Substitutions in a minibinder for a Mycoplasma suis specificity subunit

The target is the type I restriction-modification system specificity subunit from Mycoplasma suis, or possibly one domain of it.

Target sequence: MKVTLFGGELPEGWKRVKIGEISKILKGTKPANHANLLGGGGKYPFFTSSFTTKRSYTFSYDSFSLLVSEGGSTFHAKIYKGKFEASNHTYVIDLEEKENTYLVLEFLNNIHLPKLNWFTCATTFLKNLSPQKLKEIEILIPDQKILEKFNNFWKNIHSKIEKLELKMQKYEEIKKKLLNSLFSQEIQVY

Starting binder: DLFDEEDEKILERFLKLKKKFEKKMKKVKKKRKKKKDDDDDEEEFDEEEYEIAEKFFIKLARLFA

Structure prediction before any mutation:
């Protein structure tokens, strides 16, 4: 027998659950090229299998959800609260108890999805994350005291990361406009 | 100055735990790959990998105890 807690024994107040037991799992309905409608843009995020979040003029969801790519170049999970759109290669996961949302996000991004990305890269097999495999992913739910502190920390961290990503997007847009202006000016002069 | 000092300390502990976890998982994955036959489902965790993953998560969660 191994010396760790992992022989099926958990600390008091902890439980082991499958994602399918604690969530409603849907897939988006829009093709990825939906991002190109009306020349692109829109105020709502559009989650696809691409790591970069796209834009949409319409939304199909208004929820606090996990967005998990079915496949593509990398398996990844994101979190969003609000109005958004999702592609037909994106899982939209709504937890029964929203307080578990950051916990599941960190389980996916640090443990389960890296395993799939490593396998895909190492074997050159391209695989999709099936609904059955997603539902059967196990997580640990710690006691309420730990969960509350866990949530406060990760909510704060993700909020700061989101603010930085928005700033970076602004700078990239400015850089792109400046380069395009210089490139167009250079072409016109010739 | 991305995060305050308290958050940075927790992040440093998290990253150290994650690095140890990743090293252990790499070793186990290499063993499985060398022993692989056609029926081995490497995309799923075996018993040893589950144990490593659960230990990592318990330690991660206990940073907040």
């Amino acid at each position: 027998m191994k010396v760790t807690l992992f022989g099926g024994e958990l600390p008091e107040g902890w439980k082991r659950v499958k994602i399918g037991e604690i969530s409603k799992i849907l897939k988006g309905t829009k093709p990825a090229n939906h991002a190109n409608l009306l020349g692109g843009g829109g105020k709502y995020p559009f989650f696809t299998s691409s790591f970069t979040t796209k834009r949409s003029y319409t939304f199909s969801y208004d929820s606090f959800s996990l967005l998990v790519s079915e496949g593509g170049s990398t398996f990844h999970a994101k979190i969003y609260k609000g109005k958004f759109e999702a592609s037909n290669h994106t899982y939209v996961i709504d937890l029964e108890e929203k307080e578990n949302t950051y916990l599941v996000l960190e389980f996916l991004n640090n443990i389960h999805l890296p395993k799939l990305n490593w396998f895909t890269c190492a074997t050159t097999f391209l695989k999709n994350l099936s609904p059955q495999k997603l539902k059967e992913i196990e997580i640990l739910i710690p006691d309420q005291k730990i969960l509350e502190k866990f949530n406060n920390f990760w909510k704060n961290i993700h909020s700061k990361i989101e603010k930085l990503e928005l700033k970076m997007q602004k700078y990239e847009e400015i850089k792109k406009k400046l380069l395009n202006s210089l490139f167009s000016q250079e072409i016109q002069v010739y | 100055d991305l995060f305050d000092e308290e958050d940075e300390k927790i992040l440093e502990r998290f990253l150290k735990l994650k690095k140890k976890f990743e090293k252990k998982m790499k070793k186990v994955k290499k063993k499985r790959k060398k022993k692989k036959d056609d029926d081995d489902d490497e995309e799923e965790f075996d018993e040893e990998e589950y144990e490593i993953a659960e230990k990592f998560f318990i330690k991660l969660a206990r940073l907040f105890a």

Every structure and effect on binding described here comes from computation, not experiment.

What does V28R/K55R/F57S do to the starting binder, the running best for now?

Result: It is predicted to destabilize the complex greatly. Binder Phe57, in helix 2, lies against target Leu103, Phe107, Ile111 and Leu140, while the small, polar serine keeps only Phe107 and Leu140. Binder positions 28 and 55 make no lasting contact either way. Lost hydrophobic packing may contribute, but serine is not tested alone.

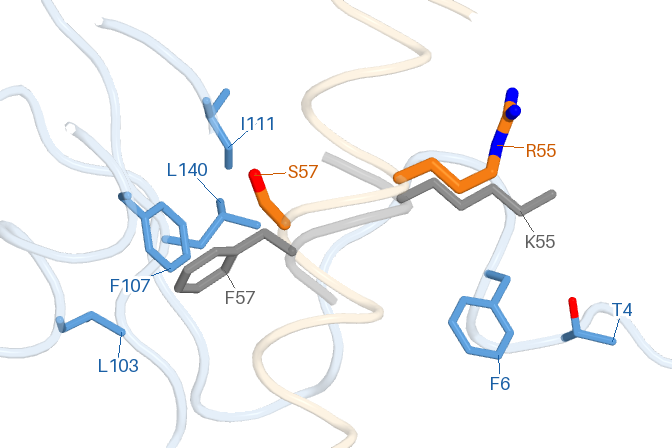
F57S and K55R near target Leu103, Phe107, Ile111 and Leu140, with old side chains gray, new ones orange and target residues blue. Throughout, dashed lines are the polar contacts of just the one model drawn; some don't hold up in repeat predictions, and the text doesn't count them.

How does I10L/E42M/F57L compare with the start?

Result: Predicted binding is sharply diminished. The substitutions alter binder Ile10, which rests on target Phe153, Glu42, which touches target Phe119, and Phe57 again. The variant cannot be placed reliably, so the cause is unclear.

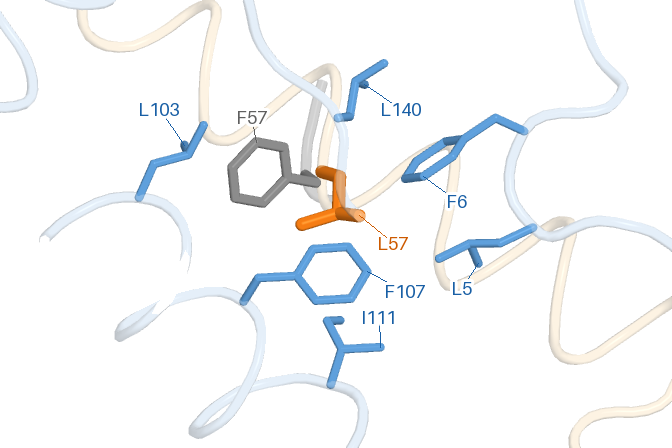
F57L beside target Leu103, Phe107, Ile111 and Leu140.

What follows from L2A/F45N/K55H?

Result: A large destabilization is predicted. Binder Leu2 meets target Leu164, and binder Phe45 covers target Ile111, His112 and Lys115. Alanine and asparagine offer less nonpolar surface, a plausible cost, though the new pose is too uncertain to confirm it.

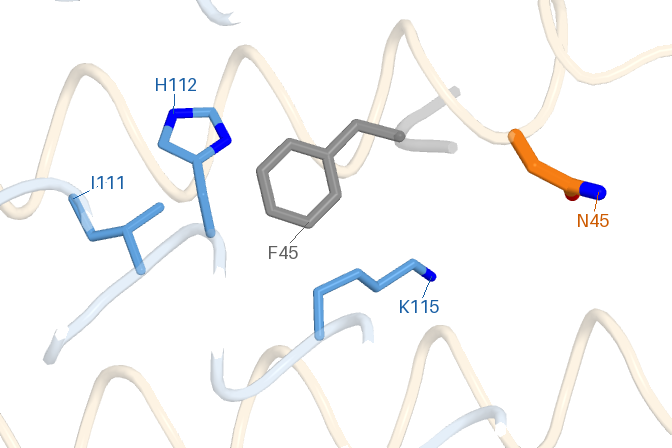
F45N, overlaid on the earlier pose, with target Ile111, His112 and Lys115.

What is the effect of L2I/I10V/E49D?

Result: The variant is predicted to diminish binding considerably. Binder Ile2 and Val10 keep their respective target partners, Leu164 and Phe153. Binder Asp49 still touches target Lys115 but loses the salt bridge made by the longer glutamate, which may explain part of the drop.

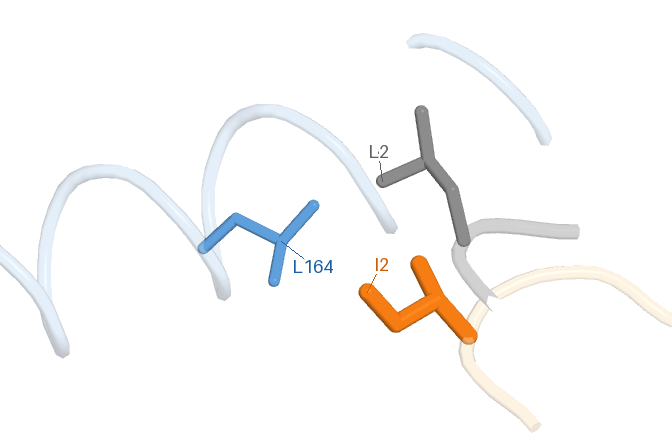
L2I next to target Leu164.

How does E43Y/F56L/I58Y, all in helix 2, fare?

Result: The complex is predicted to be much less stable. Tyrosine removes the charge that pairs binder Glu43 with target Lys127 and Lys133. The other substitutions change the binder's packing against target Ile111 (position 56) and Trp14 and Leu140 (position 58). No dependable pose emerges to separate their effects.

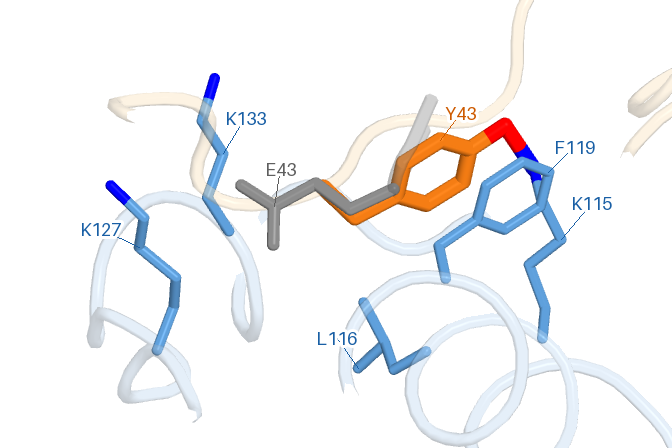
E43Y among target Lys115, Phe119, Lys127 and Lys133.

What does R62M do by itself?

Result: Predicted binding is essentially unchanged, and the start remains the running best. Binder Arg62 grazes target Pro11, and methionine only brushes target Trp14 and Ile146, suggesting a peripheral position.

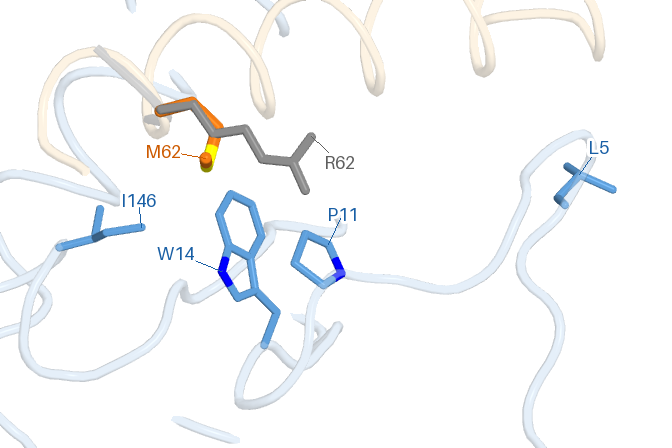
R62M near target Pro11, Trp14 and Ile146.

What happens with I10F/R32W/A65M?

Result: This is predicted to destabilize the complex severely. Tryptophan removes binder Arg32's like charge near target Lys115, while binder positions 10 and 65 grow beside target Phe153 and Ile146. Crowding is possible, but the pose is too doubtful to show it.

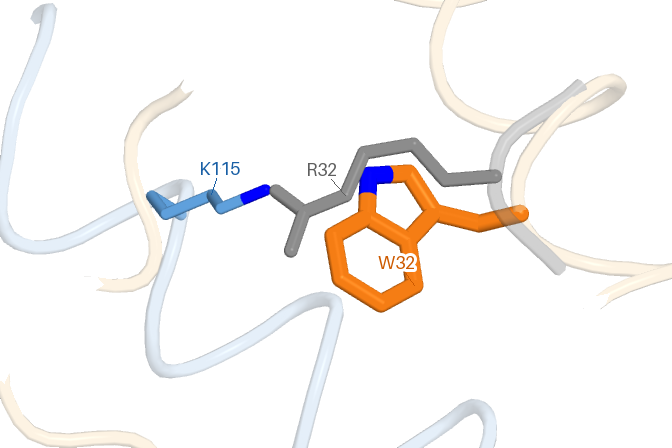
R32W, overlaid on the earlier pose, near target Lys115.

How does the binder respond to D4E/E44Q/F64L?

Result: Binding is predicted to diminish steeply, and no trustworthy pose is found. Binder Asp4 and Glu44 hardly reach the target, whereas Phe64 lies against target Lys149, Phe150 and Phe153. Losing that ring is the likeliest cause, though it is not isolated.

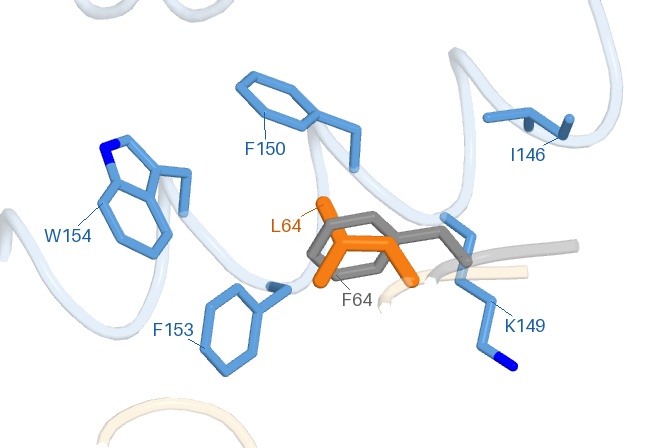
F64L beside target Lys149, Phe150 and Phe153.

What comes of E43K/E48K/E54Y?

Result: The variant is predicted to destabilize the complex. Binder Lys43 cannot keep the salt bridges to target Lys127 and Lys133. Binder Tyr54 gives up the one to target Arg16, packing against target Phe6 and Leu140, and position 48 stays clear of the target. Removing acids near basic target residues plausibly hurts.

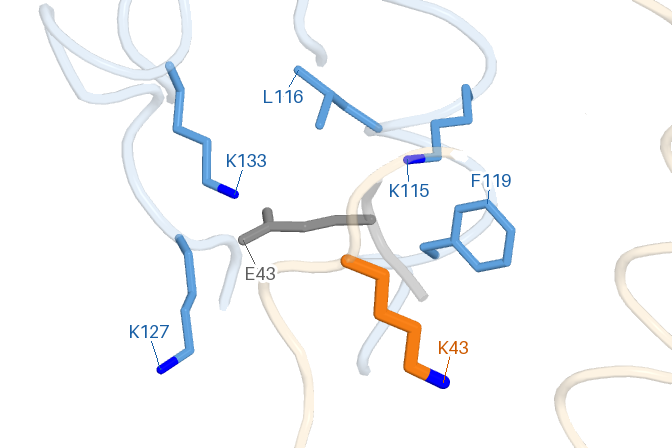
E43K with target Lys115, Phe119, Lys127 and Lys133.

What does I10S/F14L/E51K bring?

Result: Greatly diminished binding is predicted. In helix 1, binder Ile10 and Phe14 cover target Phe153, Asn110 and Trp154, and smaller side chains could leave gaps there. Binder Glu51, beside target Phe6, also reverses charge. With the placement uncertain, none can be singled out.

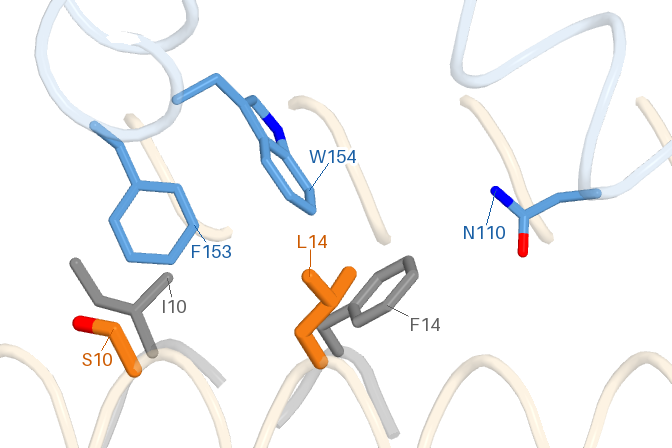
F14L and I10S facing target Asn110, Phe153 and Trp154.

What difference does F3Y make?

Result: It is predicted to diminish binding. Binder Phe3, in the N-terminal loop, rests on target Ile157 and Lys160, but tyrosine holds no stable contact, and binder Leu2 leaves target Leu164. The added hydroxyl apparently suits this largely nonpolar spot poorly.

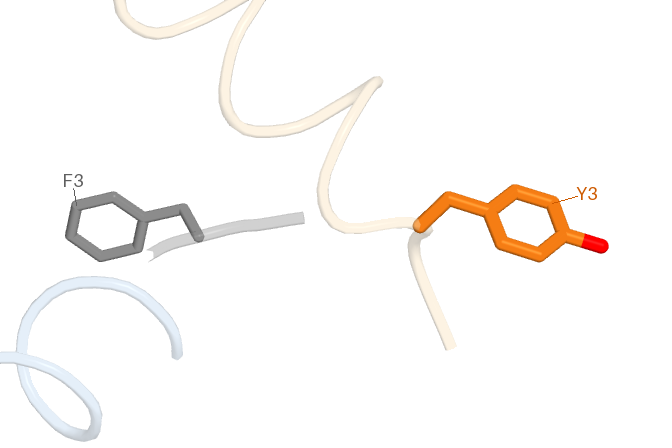
F3Y, with the old binder overlaid on the new pose and no target residue near enough to draw.

How does A61M fare alone?

Result: Predicted stability stays about level, so the running best stands. Binder Ala61 touches target Trp14, and methionine extends to target Leu103, Pro142, Ile146 and Phe150 as well. There is evidently room, yet the extra packing brings no clear gain.

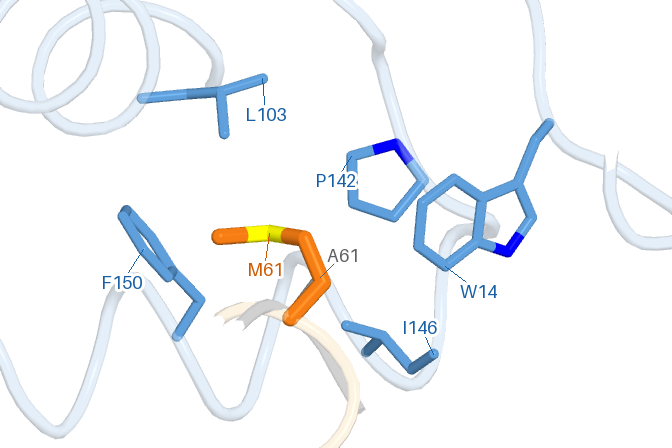
A61M among target Trp14, Leu103, Pro142, Ile146 and Phe150.

What does L60V do?

Result: It is predicted to stabilize the complex, and this variant becomes the running best. Binder Leu60 has no lasting target contact, and valine only skims target Phe150. The contacts do not explain the gain, although a shorter side chain might let helix 2 settle better.

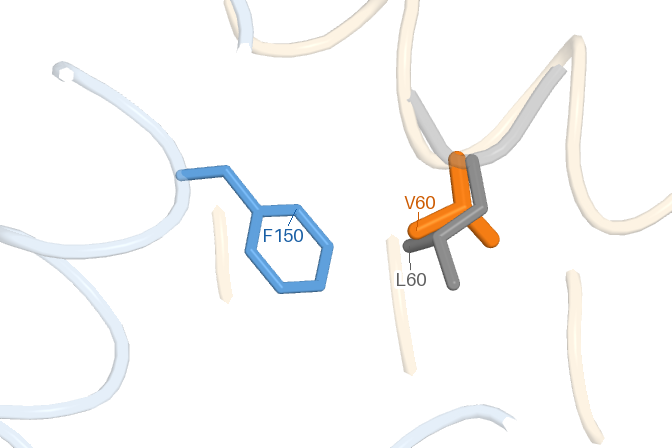
L60V near target Phe150.

With Val60 in place, what does D7W/E43T/F64Q do?

Result: A large loss of stability is predicted. The variant replaces binder Asp7, hydrogen-bonded to target Asn156, and Glu43, paired with target Lys133. It also puts polar glutamine where binder Phe64 meets target Phe150 and Phe153. Any of these could matter, and the pose is unreliable.

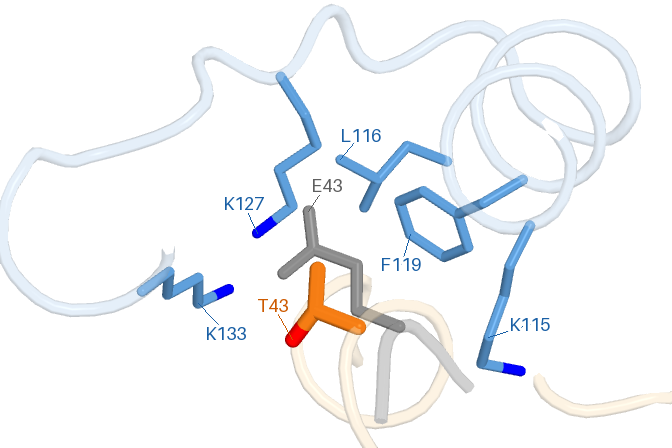
E43T, overlaid on the earlier pose, with target Phe119, Lys127 and Lys133.

How does K29L/E54D/A61L compare with the running best?

Result: The variant is predicted to boost binding, and all its substitutions are carried forward. Binder Lys29 touches target Trp118, while leucine also reaches target Lys115 and Phe119 and removes a positive charge near that lysine. Binder Leu61 extends from target Trp14 to Pro142, Ile146 and Phe150. Binder Asp54 trades the salt bridge to target Arg16 for contact with target Leu5. Added hydrophobic packing may help, but methionine made similar contacts at position 61 without benefit, and no substitution is isolated.

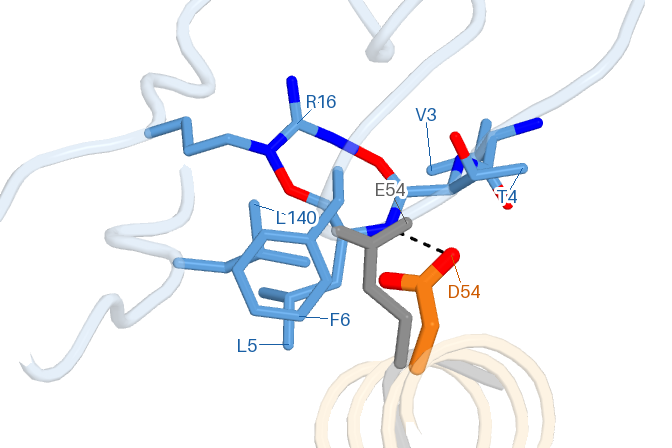
E54D near target Leu5, Phe6, Arg16 and Leu140.

What does F21Y/Y50K/F57S do in this background?

Result: Stabilization is predicted, making this the running best. Binder Tyr21 loosens the phenylalanine's contact with target Ile111, and position 50 shifts from grazing target Phe6 to grazing target Glu138. Binder Ser57 touches target Phe107 and Leu140, while binder Met25 gains target Ile111 and binder Phe56 gains target Phe107. F57S also appeared in the first variant, so its effect may depend on context. Perhaps Leu61 and these neighbors now cover for the missing ring.

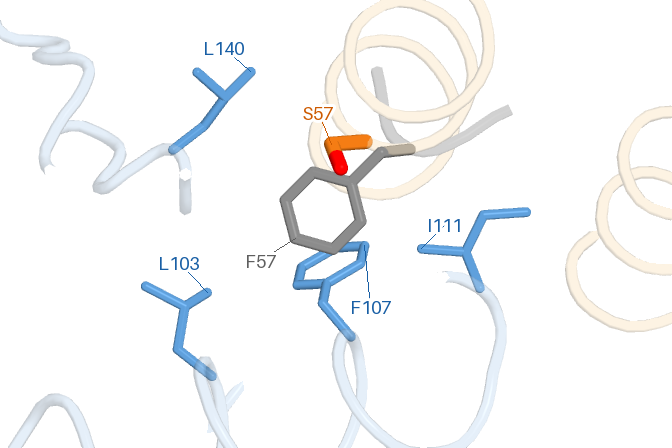
F57S with target Leu103, Phe107, Ile111 and Leu140.

What is the outcome of I10M/Y21I/F56Y?

Result: Binding is predicted to diminish, so the variant is dropped. Binder Met10 stays on target Phe153, and Ile21 only brushes target Asn110 and Ile111. Binder Tyr56 gains a hydrogen bond to target Glu106 but leaves target Phe107, and binder Met25 loses target Ile111. The polar contact may not repay the lost packing.

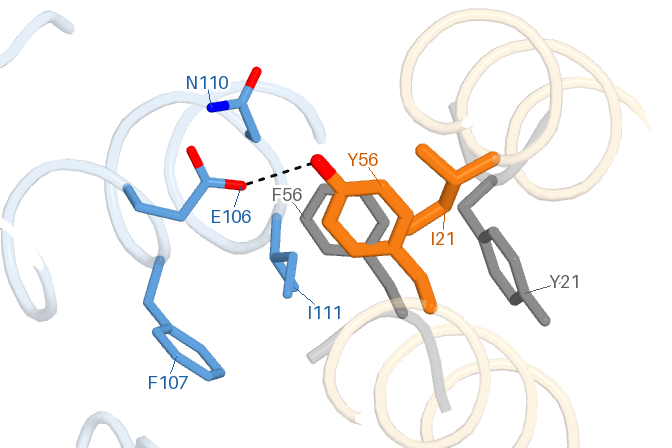
F56Y and Y21I beside target Glu106, Phe107, Asn110 and Ile111.

The best design overall carries F21Y/K29L/Y50K/E54D/F57S/L60V/A61L. It is predicted to bind far better than the start, with a confidently modelled interface.

Final binder: DLFDEEDEKILERFLKLKKKYEKKMKKVLKKRKKKKDDDDDEEEFDEEEKEIADKFSIKVLRLFA

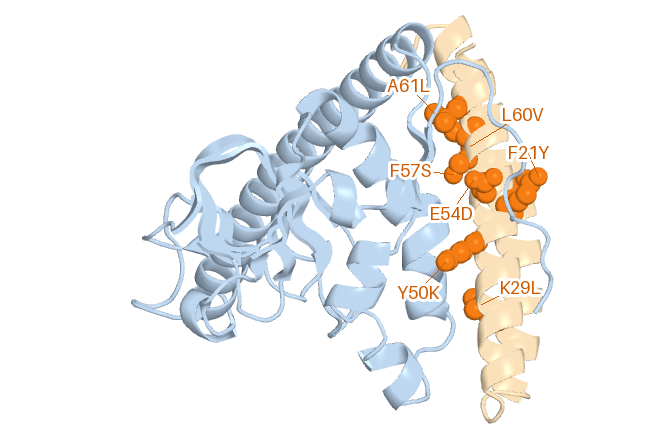
The final complex, with the target pale blue, the binder pale orange and side chains that differ from the start as orange spheres.

The predictions favor nonpolar coverage of the target's aromatic and aliphatic surface. Binder Phe3 lies on target Ile157, binder Ile10, Leu11 and Phe64 gather around target Phe153, and binder Phe14 meets target Trp154. Binder Met25 and Leu29 cover target Trp118. In helix 2, binder Phe56 and a compact Val60 meet target Phe107, while binder Ile58 and Leu61 pack against target Trp14 and Leu140. With those neighbors, binder position 57 can be small.

Polar contacts complete the modelled interface. Binder Glu49 pairs with target Lys115, binder Asp54 regains the salt bridge to target Arg16, and binder Asp7 and Lys18 hydrogen-bond to target Asn156 and Asn110, respectively.

The predictions disfavor tyrosine at binder position 3. More tentatively, since these changes came in groups, they disfavor replacing binder Ile10, Phe14, Phe56 or Phe64, shortening Glu49, or removing the acid at position 43. Extra contacts alone do not ensure better predicted binding.